Designing a minibinder against an Ogr/Delta-type zinc finger protein

The target was a zinc finger Ogr/Delta-type domain-containing protein from Desulfomonile tiedjei.

Target sequence: MQMEKEQVCPYCGEKMDPIRTPELSSWGGEIHYVCFNDECTYYKNSWQVLDGQGIERTGYRCRVDPRGVYGPMAVWSSDALKNLKCAPPAPHATAK

Starting binder sequence: NQEERLFRIFRIVIDLMELILYEYLKVKKSKKKKKKKSYKKFLKIYKRHKKNFKKAYKKAKKIVKKSKNKKEAKRILKKMEKQFDIMDELEN

Modelled complex:
Amino acid sequence: MQMEKEQVCPYCGEKMDPIRTPELSSWGGEIHYVCFNDECTYYKNSWQVLDGQGIERTGYRCRVDPRGVYGPMAVWSSDALKNLKCAPPAPHATAK
Amino acid sequence: NQEERLFRIFRIVIDLMELILYEYLKVKKSKKKKKKKSYKKFLKIYKRHKKNFKKAYKKAKKIVKKSKNKKEAKRILKKMEKQFDIMDELEN
């Protein structure tokens, strides 16, 4: 099991970027992976989905947590949270 | 299932408020005066989404009364109430 394993967006096929978990968030873990492709149909469609429910000017991107579980990451613009991008975790086996 | 879709949307809105509050506090704590324009811009964004969150909360309260899964609906509502408390404490 490799923590640095490349993550690929299941909706658009592009490489996902590692981000640091925002301080004070309820996410857990240190590194999550997010699809920041602005052309991703999951991302582009999310704005219409939420608007149809009365949630204005909000979208979401595909996010993968450290356990490999997919979920949305809410955003308020195309630039939201891109500042959290970081280097992937260093490769290392589970040391004993 | 439309109820499960609504629950997912409520979780997204809660997630949004957590993330936006984090960014708001980070911008607010900035000591660099050249960042003042960024703070004003973000304050408008925060206030807009706080209004969206209040609307979502009202909708969630109505859904709890009719939900087929009242346990999960109540859990979502409780998370929203906790988020309001955090926002009120940090704004004052």

Nothing was measured in a lab, so every structure and every effect described here is a computed prediction.

The short version for Glu23Arg/His49Lys/Lys59Glu: predicted binding was far worse than for the starting design. Binder Glu23 had hydrogen-bonded to target Asn83, His49 to target Thr58 and the Arg57 backbone, and Lys59 to target Gln53. The variant could not be placed reliably on the target. Changing these polar anchors together, with two charge reversals, may have been too disruptive.

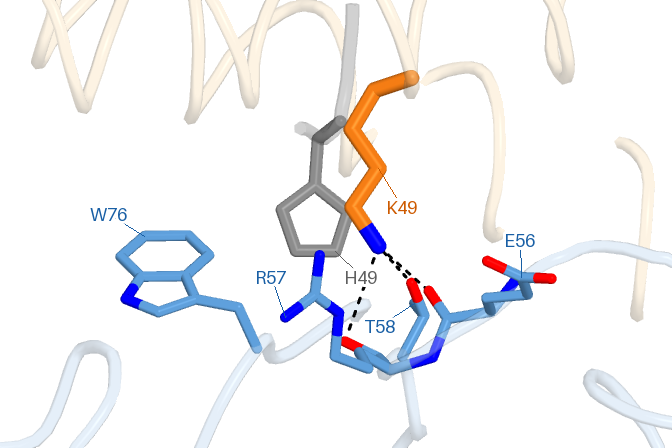
His49Lys near target Glu56, Arg57, Thr58 and Trp76, with the old side chain gray, the new one orange and target residues blue. These views use one predicted model apiece and draw its polar contacts as dashes; the text counts only contacts that most of the models share.

Think of Val13Thr/Glu18Lys/Ile20Thr as a predicted downgrade to binding. Binder Thr13 still lay against target Ile55, but Lys18 lost the glutamate's hydrogen bonds to target Ser26, and Thr20 only grazed target Trp76, where isoleucine had packed. Weaker cover of that tryptophan may have contributed, and a new salt bridge from binder Lys55 to target Glu56 did not rescue the variant.

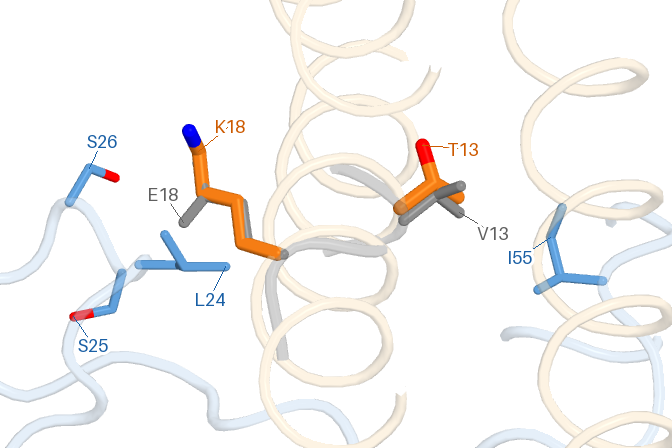
Glu18Lys and Val13Thr with target Leu24, Ser25, Ser26 and Ile55.

When Ile12Gln/Ile20Val/Asn52Asp was introduced, the computed verdict for binding was severe impairment. No dependable complex emerged, leaving only the old contacts as clues. Binder Ile12 had rested on target Tyr60 and Pro72, a patch unlikely to welcome a polar amide. Binder Asn52 had hydrogen-bonded to the backbone of target Glu56, so aspartate may have brought two negative charges together.

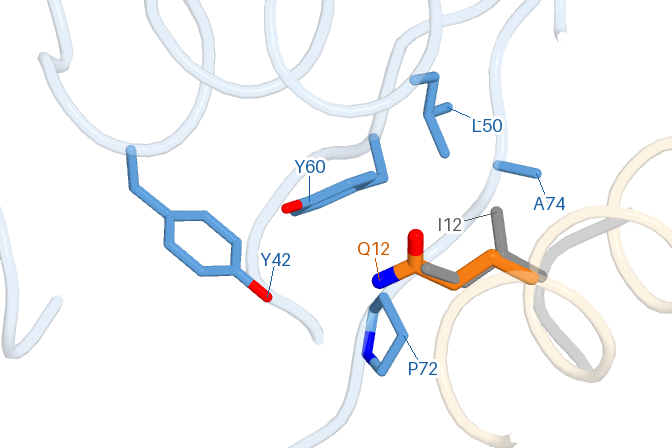
Ile12Gln, laid onto the earlier design's pose, with target Leu50, Tyr60 and Pro72.

Leu16Ile/Ile45His on the target: a large predicted impairment. Binder Leu16 had reached target Thr58, Ala74, Val75 and Trp76, whereas isoleucine kept only Thr58 and Ala74. Binder His45 stayed against target Trp76 and added a hydrogen bond, but binder Asp15 let go of target Ala74. Isoleucine branches close to the backbone and may have fitted poorly, though its effect was not isolated.

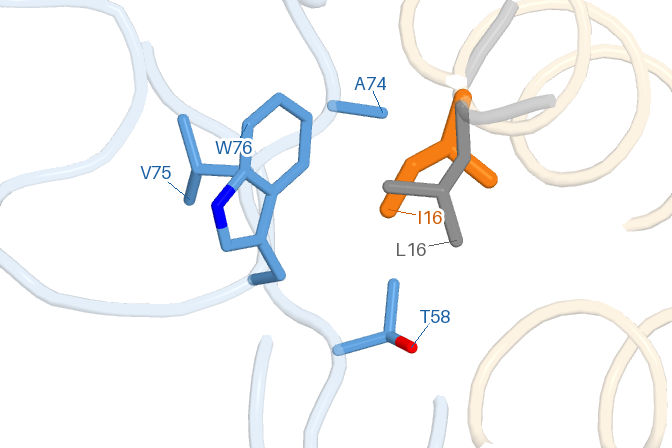
Leu16Ile with target Thr58, Ala74, Val75 and Trp76.

The Asn52His change hurt predicted binding. On the binder's second helix, asparagine had hydrogen-bonded to the backbone of target Glu56, while histidine merely leaned against that residue. As the only substitution, it suggested that the bond was useful and that a rigid ring could not reproduce the amide's geometry.

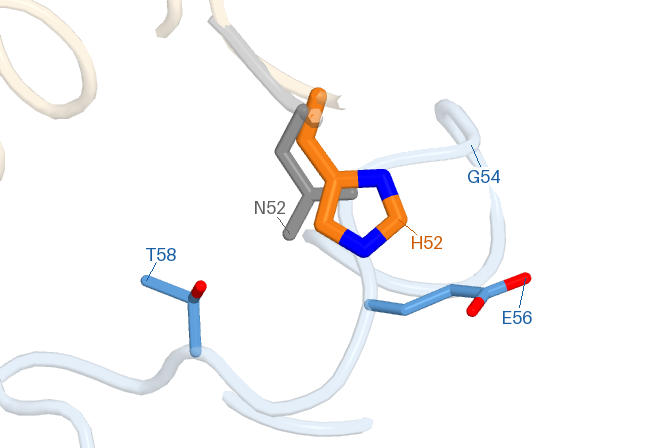
Asn52His with target Gly54, Glu56 and Thr58.

The short version for Leu6Lys/Ile12Trp/Ala56Leu: much worse modelled binding, leaving the starting design as the running best. Binder positions 6 and 56 had little contact before or after. Binder Trp12 kept target Tyr60 and Pro72 and added Leu50, yet nearby binder Asp15 lost its hydrogen bonds to target Trp27 and Ala74. The bulky ring may have kept the first helix from seating properly.

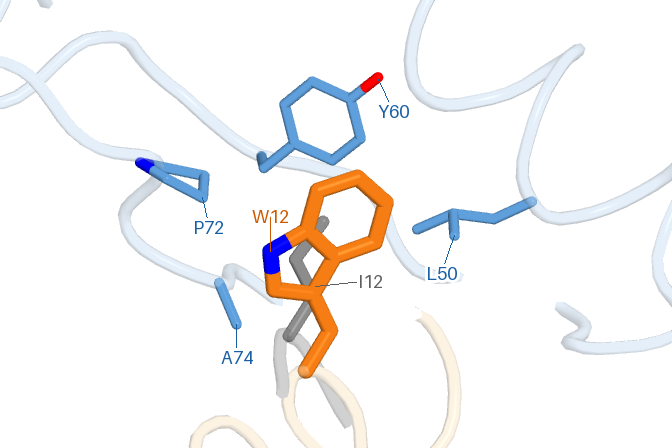
Ile12Trp with target Leu50, Tyr60, Pro72 and Ala74.

Think of Arg8Phe/Leu16Asn as a predicted upgrade to binding, and both substitutions were carried into the new running best. Binder Arg8 had made no lasting contact, while phenylalanine settled onto target Tyr60 and Pro72, both good partners for an aromatic ring. Binder Asn16 kept target Thr58 and Ala74 but gave up Val75 and Trp76, and binder Ile12 gained target Leu50. The extended hydrophobic patch was a plausible cause, although neither substitution was tested alone.

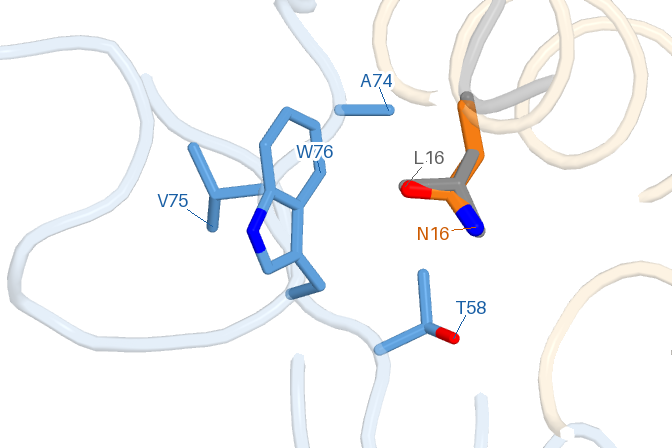
Leu16Asn with target Thr58, Ala74, Val75 and Trp76.

With Ile20Lys/Phe42Tyr introduced, the predicted verdict was impaired binding relative to the new running best. Binder Lys20 still touched target Trp76, but Tyr42 lost the contact phenylalanine had made with it. Binder Glu23 also came away from target Leu81 and Asn83. Placing a charge in the nonpolar cluster around the tryptophan may have loosened this end of the interface.

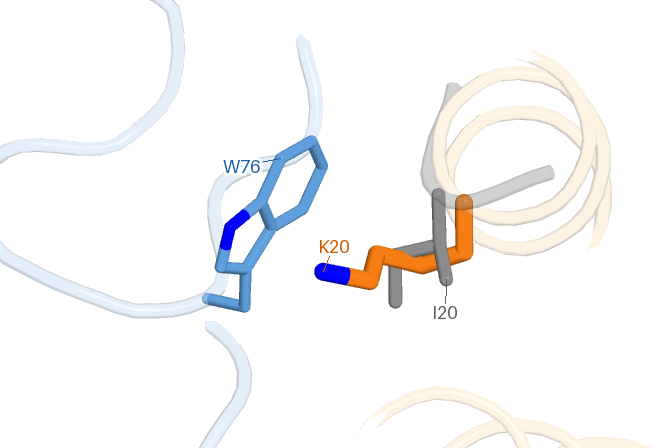
Ile20Lys beside target Trp76.

Asn16Gln/Glu18Arg/Asn52Glu on the target: a steep drop in expected binding. Binder Gln16 gained a hydrogen bond to target Thr58, but Arg18 lost the bonds to target Ser26, and Glu52 traded a backbone bond for a like-charge approach to target Glu56. Binder Asp15 also lost its bonds to target Trp27 and Ala74. Both repulsion and crowding could have contributed.

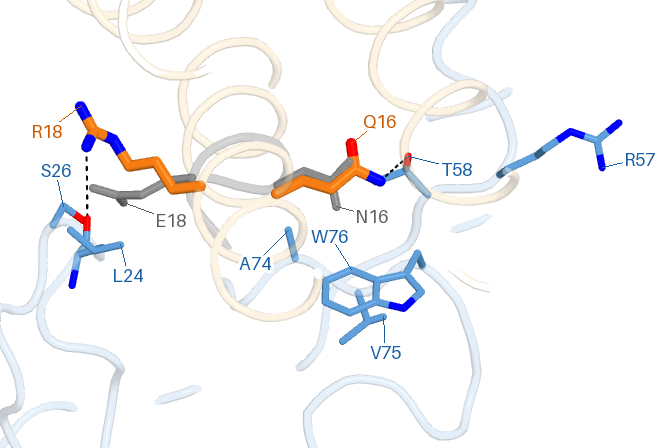
Asn16Gln and Glu18Arg with target Leu24, Ser26, Thr58 and Ala74.

The Asp15Gln change helped predicted binding and joined the running best. In the middle of the binder's first helix, aspartate had hydrogen-bonded to target Trp27 and the Ala74 backbone. Glutamine bonded to the backbones of target Pro72 and Ala74 while lying against Trp27, Met73 and Ala74. This gain belonged to one substitution, probably because a longer, neutral amide can both donate and accept hydrogen bonds along a strand and costs less to bury than a charge.

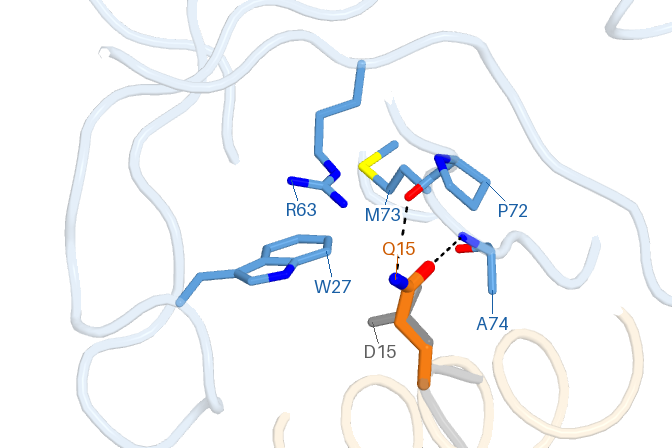
Asp15Gln with target Trp27, Pro72, Met73 and Ala74.

The short version for Leu19His/Arg48Phe: likely no change in predicted binding, so neither was kept. Binder His19 held on to target Trp27, Trp76 and Leu81 but lost Pro22. Binder Phe48 removed a positive charge beside target Arg57 and lay against both Glu56 and Arg57. A loss and a gain may have cancelled, or both may have mattered little.

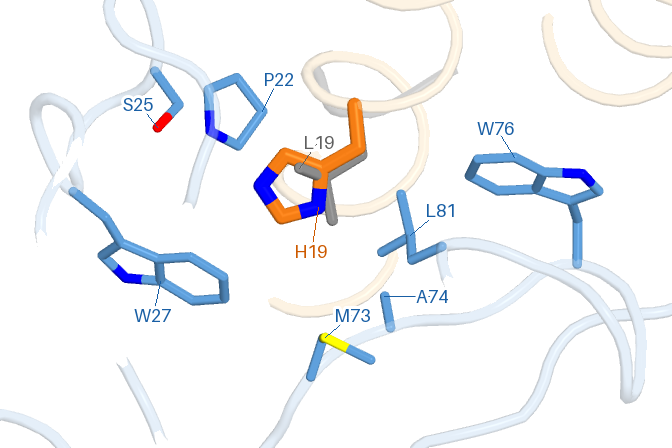
Leu19His with target Pro22, Trp27, Trp76 and Leu81.

Think of Asn16Lys/Arg48Asn as a major downgrade to modelled binding. Binder Lys16 hydrogen-bonded to target Thr58 but left Ala74, and binder Asn48 made no consistent contact. The whole binder shifted, its Ile9 and Ile12 slipping off target Leu50. A long, charged side chain may have been hard to accommodate at position 16.

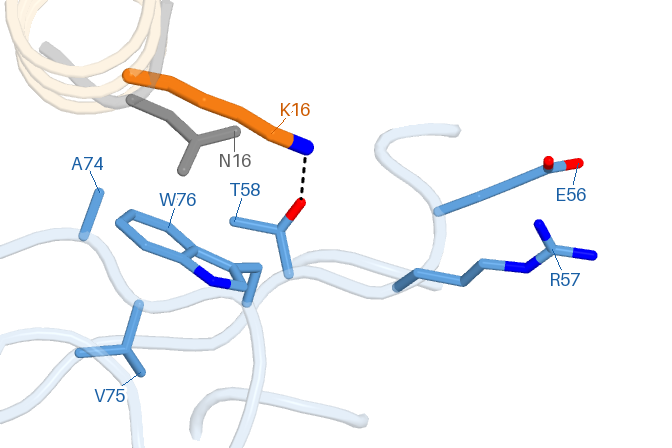
Asn16Lys with target Arg57, Thr58, Ala74 and Trp76.

When Ile20Val/Arg48Phe/Asn52Gln was introduced, the computed verdict for binding was improvement, and all three entered the running best. Binder Val20 stayed on target Trp76, and binder Phe48 again replaced a like-charge encounter with packing against target Glu56 and Arg57. Binder Gln52 preserved the contact with target Ile55 and the bond to the Glu56 backbone, and added packing on Glu56. Val20 and Phe48 had each appeared in a discarded variant, so the credit went to the combination.

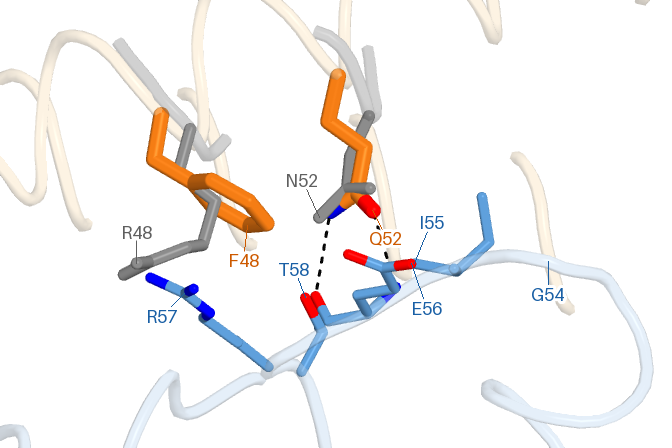
Asn52Gln and Arg48Phe along the target loop from Gly54 to Thr58.

Val13Gln/Leu19His/Lys82Arg on the target: a probable wash by prediction, and the running best stood. Binder Gln13 touched target Ile55 as valine had, and position 82 on the third helix remained out of steady contact. Binder His19 again lost target Pro22 but this time hydrogen-bonded to the Ala74 backbone, possibly an even trade.

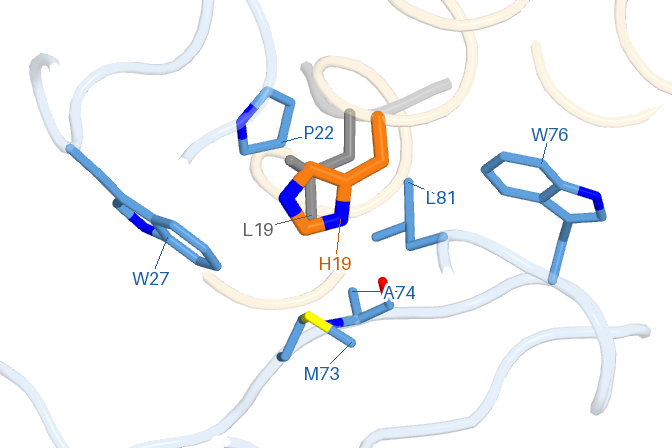
Leu19His with target Pro22, Trp27, Ala74 and Trp76.

The Tyr22Asp change was about neutral for predicted binding and was not kept. Binder Tyr22 had lain along target Pro22, Leu24 and Ser25, bonding to the Leu24 backbone. Aspartate dropped Ser25 but added a bond to the backbone of target Glu23. This loop apparently did not need an aromatic partner.

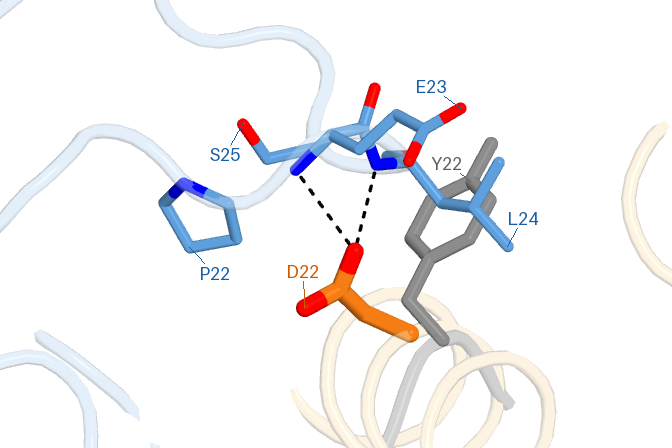
Tyr22Asp with target Pro22, Glu23, Leu24 and Ser25.

The short version for Phe42Met: little change in expected binding, and the running best kept phenylalanine. Both side chains reached from the binder's second helix to target Trp76, suggesting that a flexible nonpolar group served about as well as a ring.

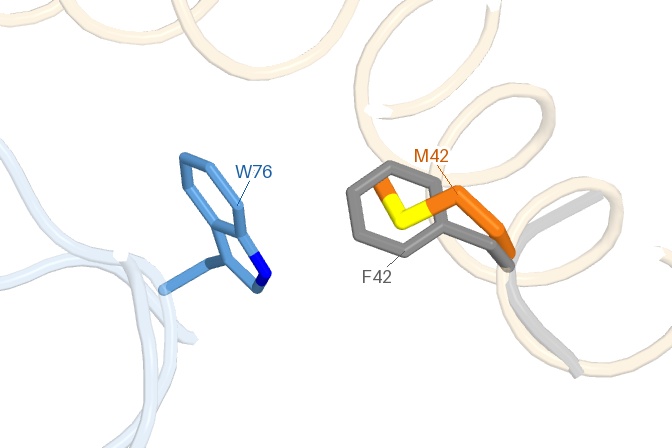
Phe42Met beside target Trp76.

Think of Asn16Met/Gln52Arg as a predicted downgrade to binding. Binder Met16 extended to target Val75 and Trp76, and binder Arg52 kept the backbone bond to target Glu56 while adding one to Thr58. However, Arg52 no longer packed against Glu56, binder Leu19 lost target Trp76, and binder Ile9 lost target Leu50. The longer side chains may have gained contacts at their neighbors' expense.

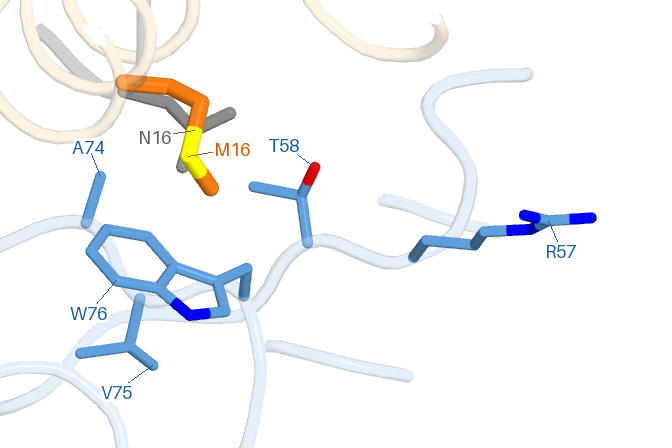
Asn16Met with target Thr58, Ala74, Val75 and Trp76.

With Asn16Leu/Phe48Thr introduced, the modelled verdict for binding was impairment. Restoring the binder's original leucine recovered target Val75 and Trp76, but binder Thr48 only brushed target Arg57, where phenylalanine had covered both Glu56 and Arg57. Losing that cover may have outweighed the recovery, or asparagine may have suited position 16 better.

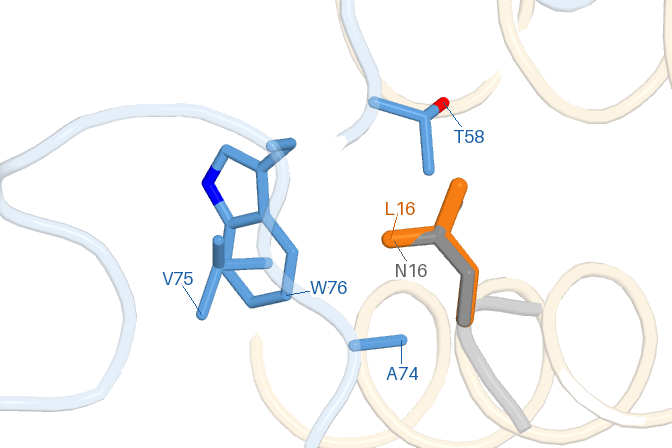
Asn16Leu with target Thr58, Ala74, Val75 and Trp76.

Glu18Phe/Phe42Tyr on the target: a predicted wash, and neither was kept. Binder Phe18 exchanged the hydrogen bonds to target Ser26 for packing on Leu24 and Ser25, while binder Tyr42 again lost target Trp76. Neither lost interaction therefore looked essential here, which cast more suspicion on the lysine in the earlier Ile20Lys/Phe42Tyr variant.

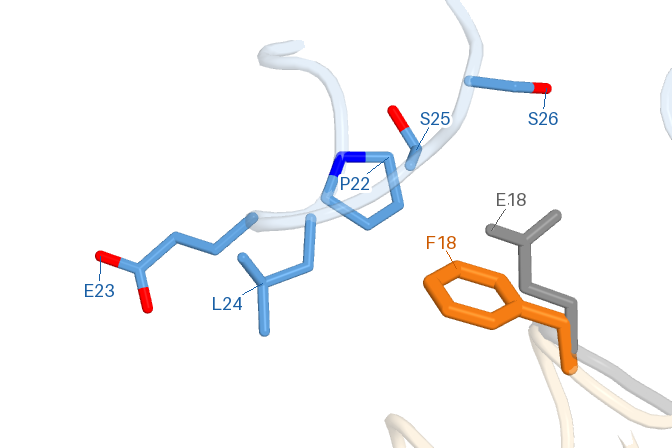
Glu18Phe with target Leu24, Ser25 and Ser26.

The best design overall carried Arg8Phe/Asp15Gln/Leu16Asn/Ile20Val/Arg48Phe/Asn52Gln. Its predicted binding was far better than that of the starting design, and its interface was modelled with confidence.

Final binder sequence: NQEERLFFIFRIVIQNMELVLYEYLKVKKSKKKKKKKSYKKFLKIYKFHKKQFKKAYKKAKKIVKKSKNKKEAKRILKKMEKQFDIMDELEN

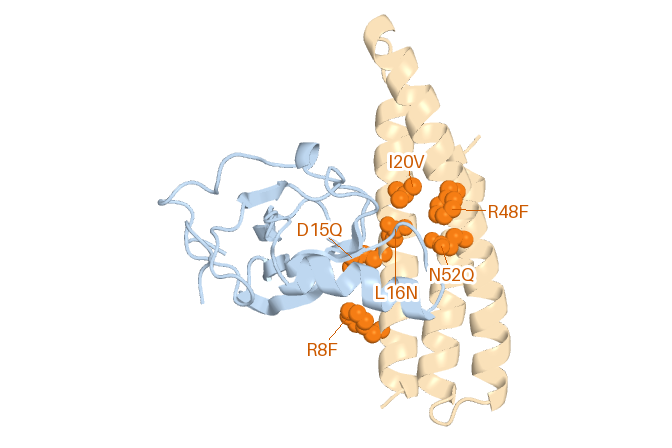
The whole final complex, with the target pale blue, the binder pale orange and side chains that differ from the start as orange spheres.

Taken together, the predictions favored a binder whose first helix covered two hydrophobic areas. Binder Phe8, Ile9 and Ile12 shared the patch formed by target Leu50, Tyr60 and Pro72. Binder Leu19 and Val20, joined by Phe42, Ile45 and His49 from the second helix, surrounded target Trp76, with binder Glu23 bonding to target Asn83 alongside. Between these areas, the best-supported choice was a neutral glutamine at binder position 15, bonding to the target's strand backbone, with a compact asparagine next to it at 16. Facing target Glu56 and Arg57, the favored combination was an aromatic ring at binder position 48 and an amide able to reach the backbone at 52.

Binder positions 22 and 42 tolerated individual changes, and 13, 18 and 19 tolerated some in combination. The predictions disfavored histidine at 52 and, with less certainty because the substitutions came in groups, glutamine or tryptophan at 12, long or beta-branched residues at 16, a positive charge at 18, polar or charged residues at 20, small polar residues at 48, and either charge at 52.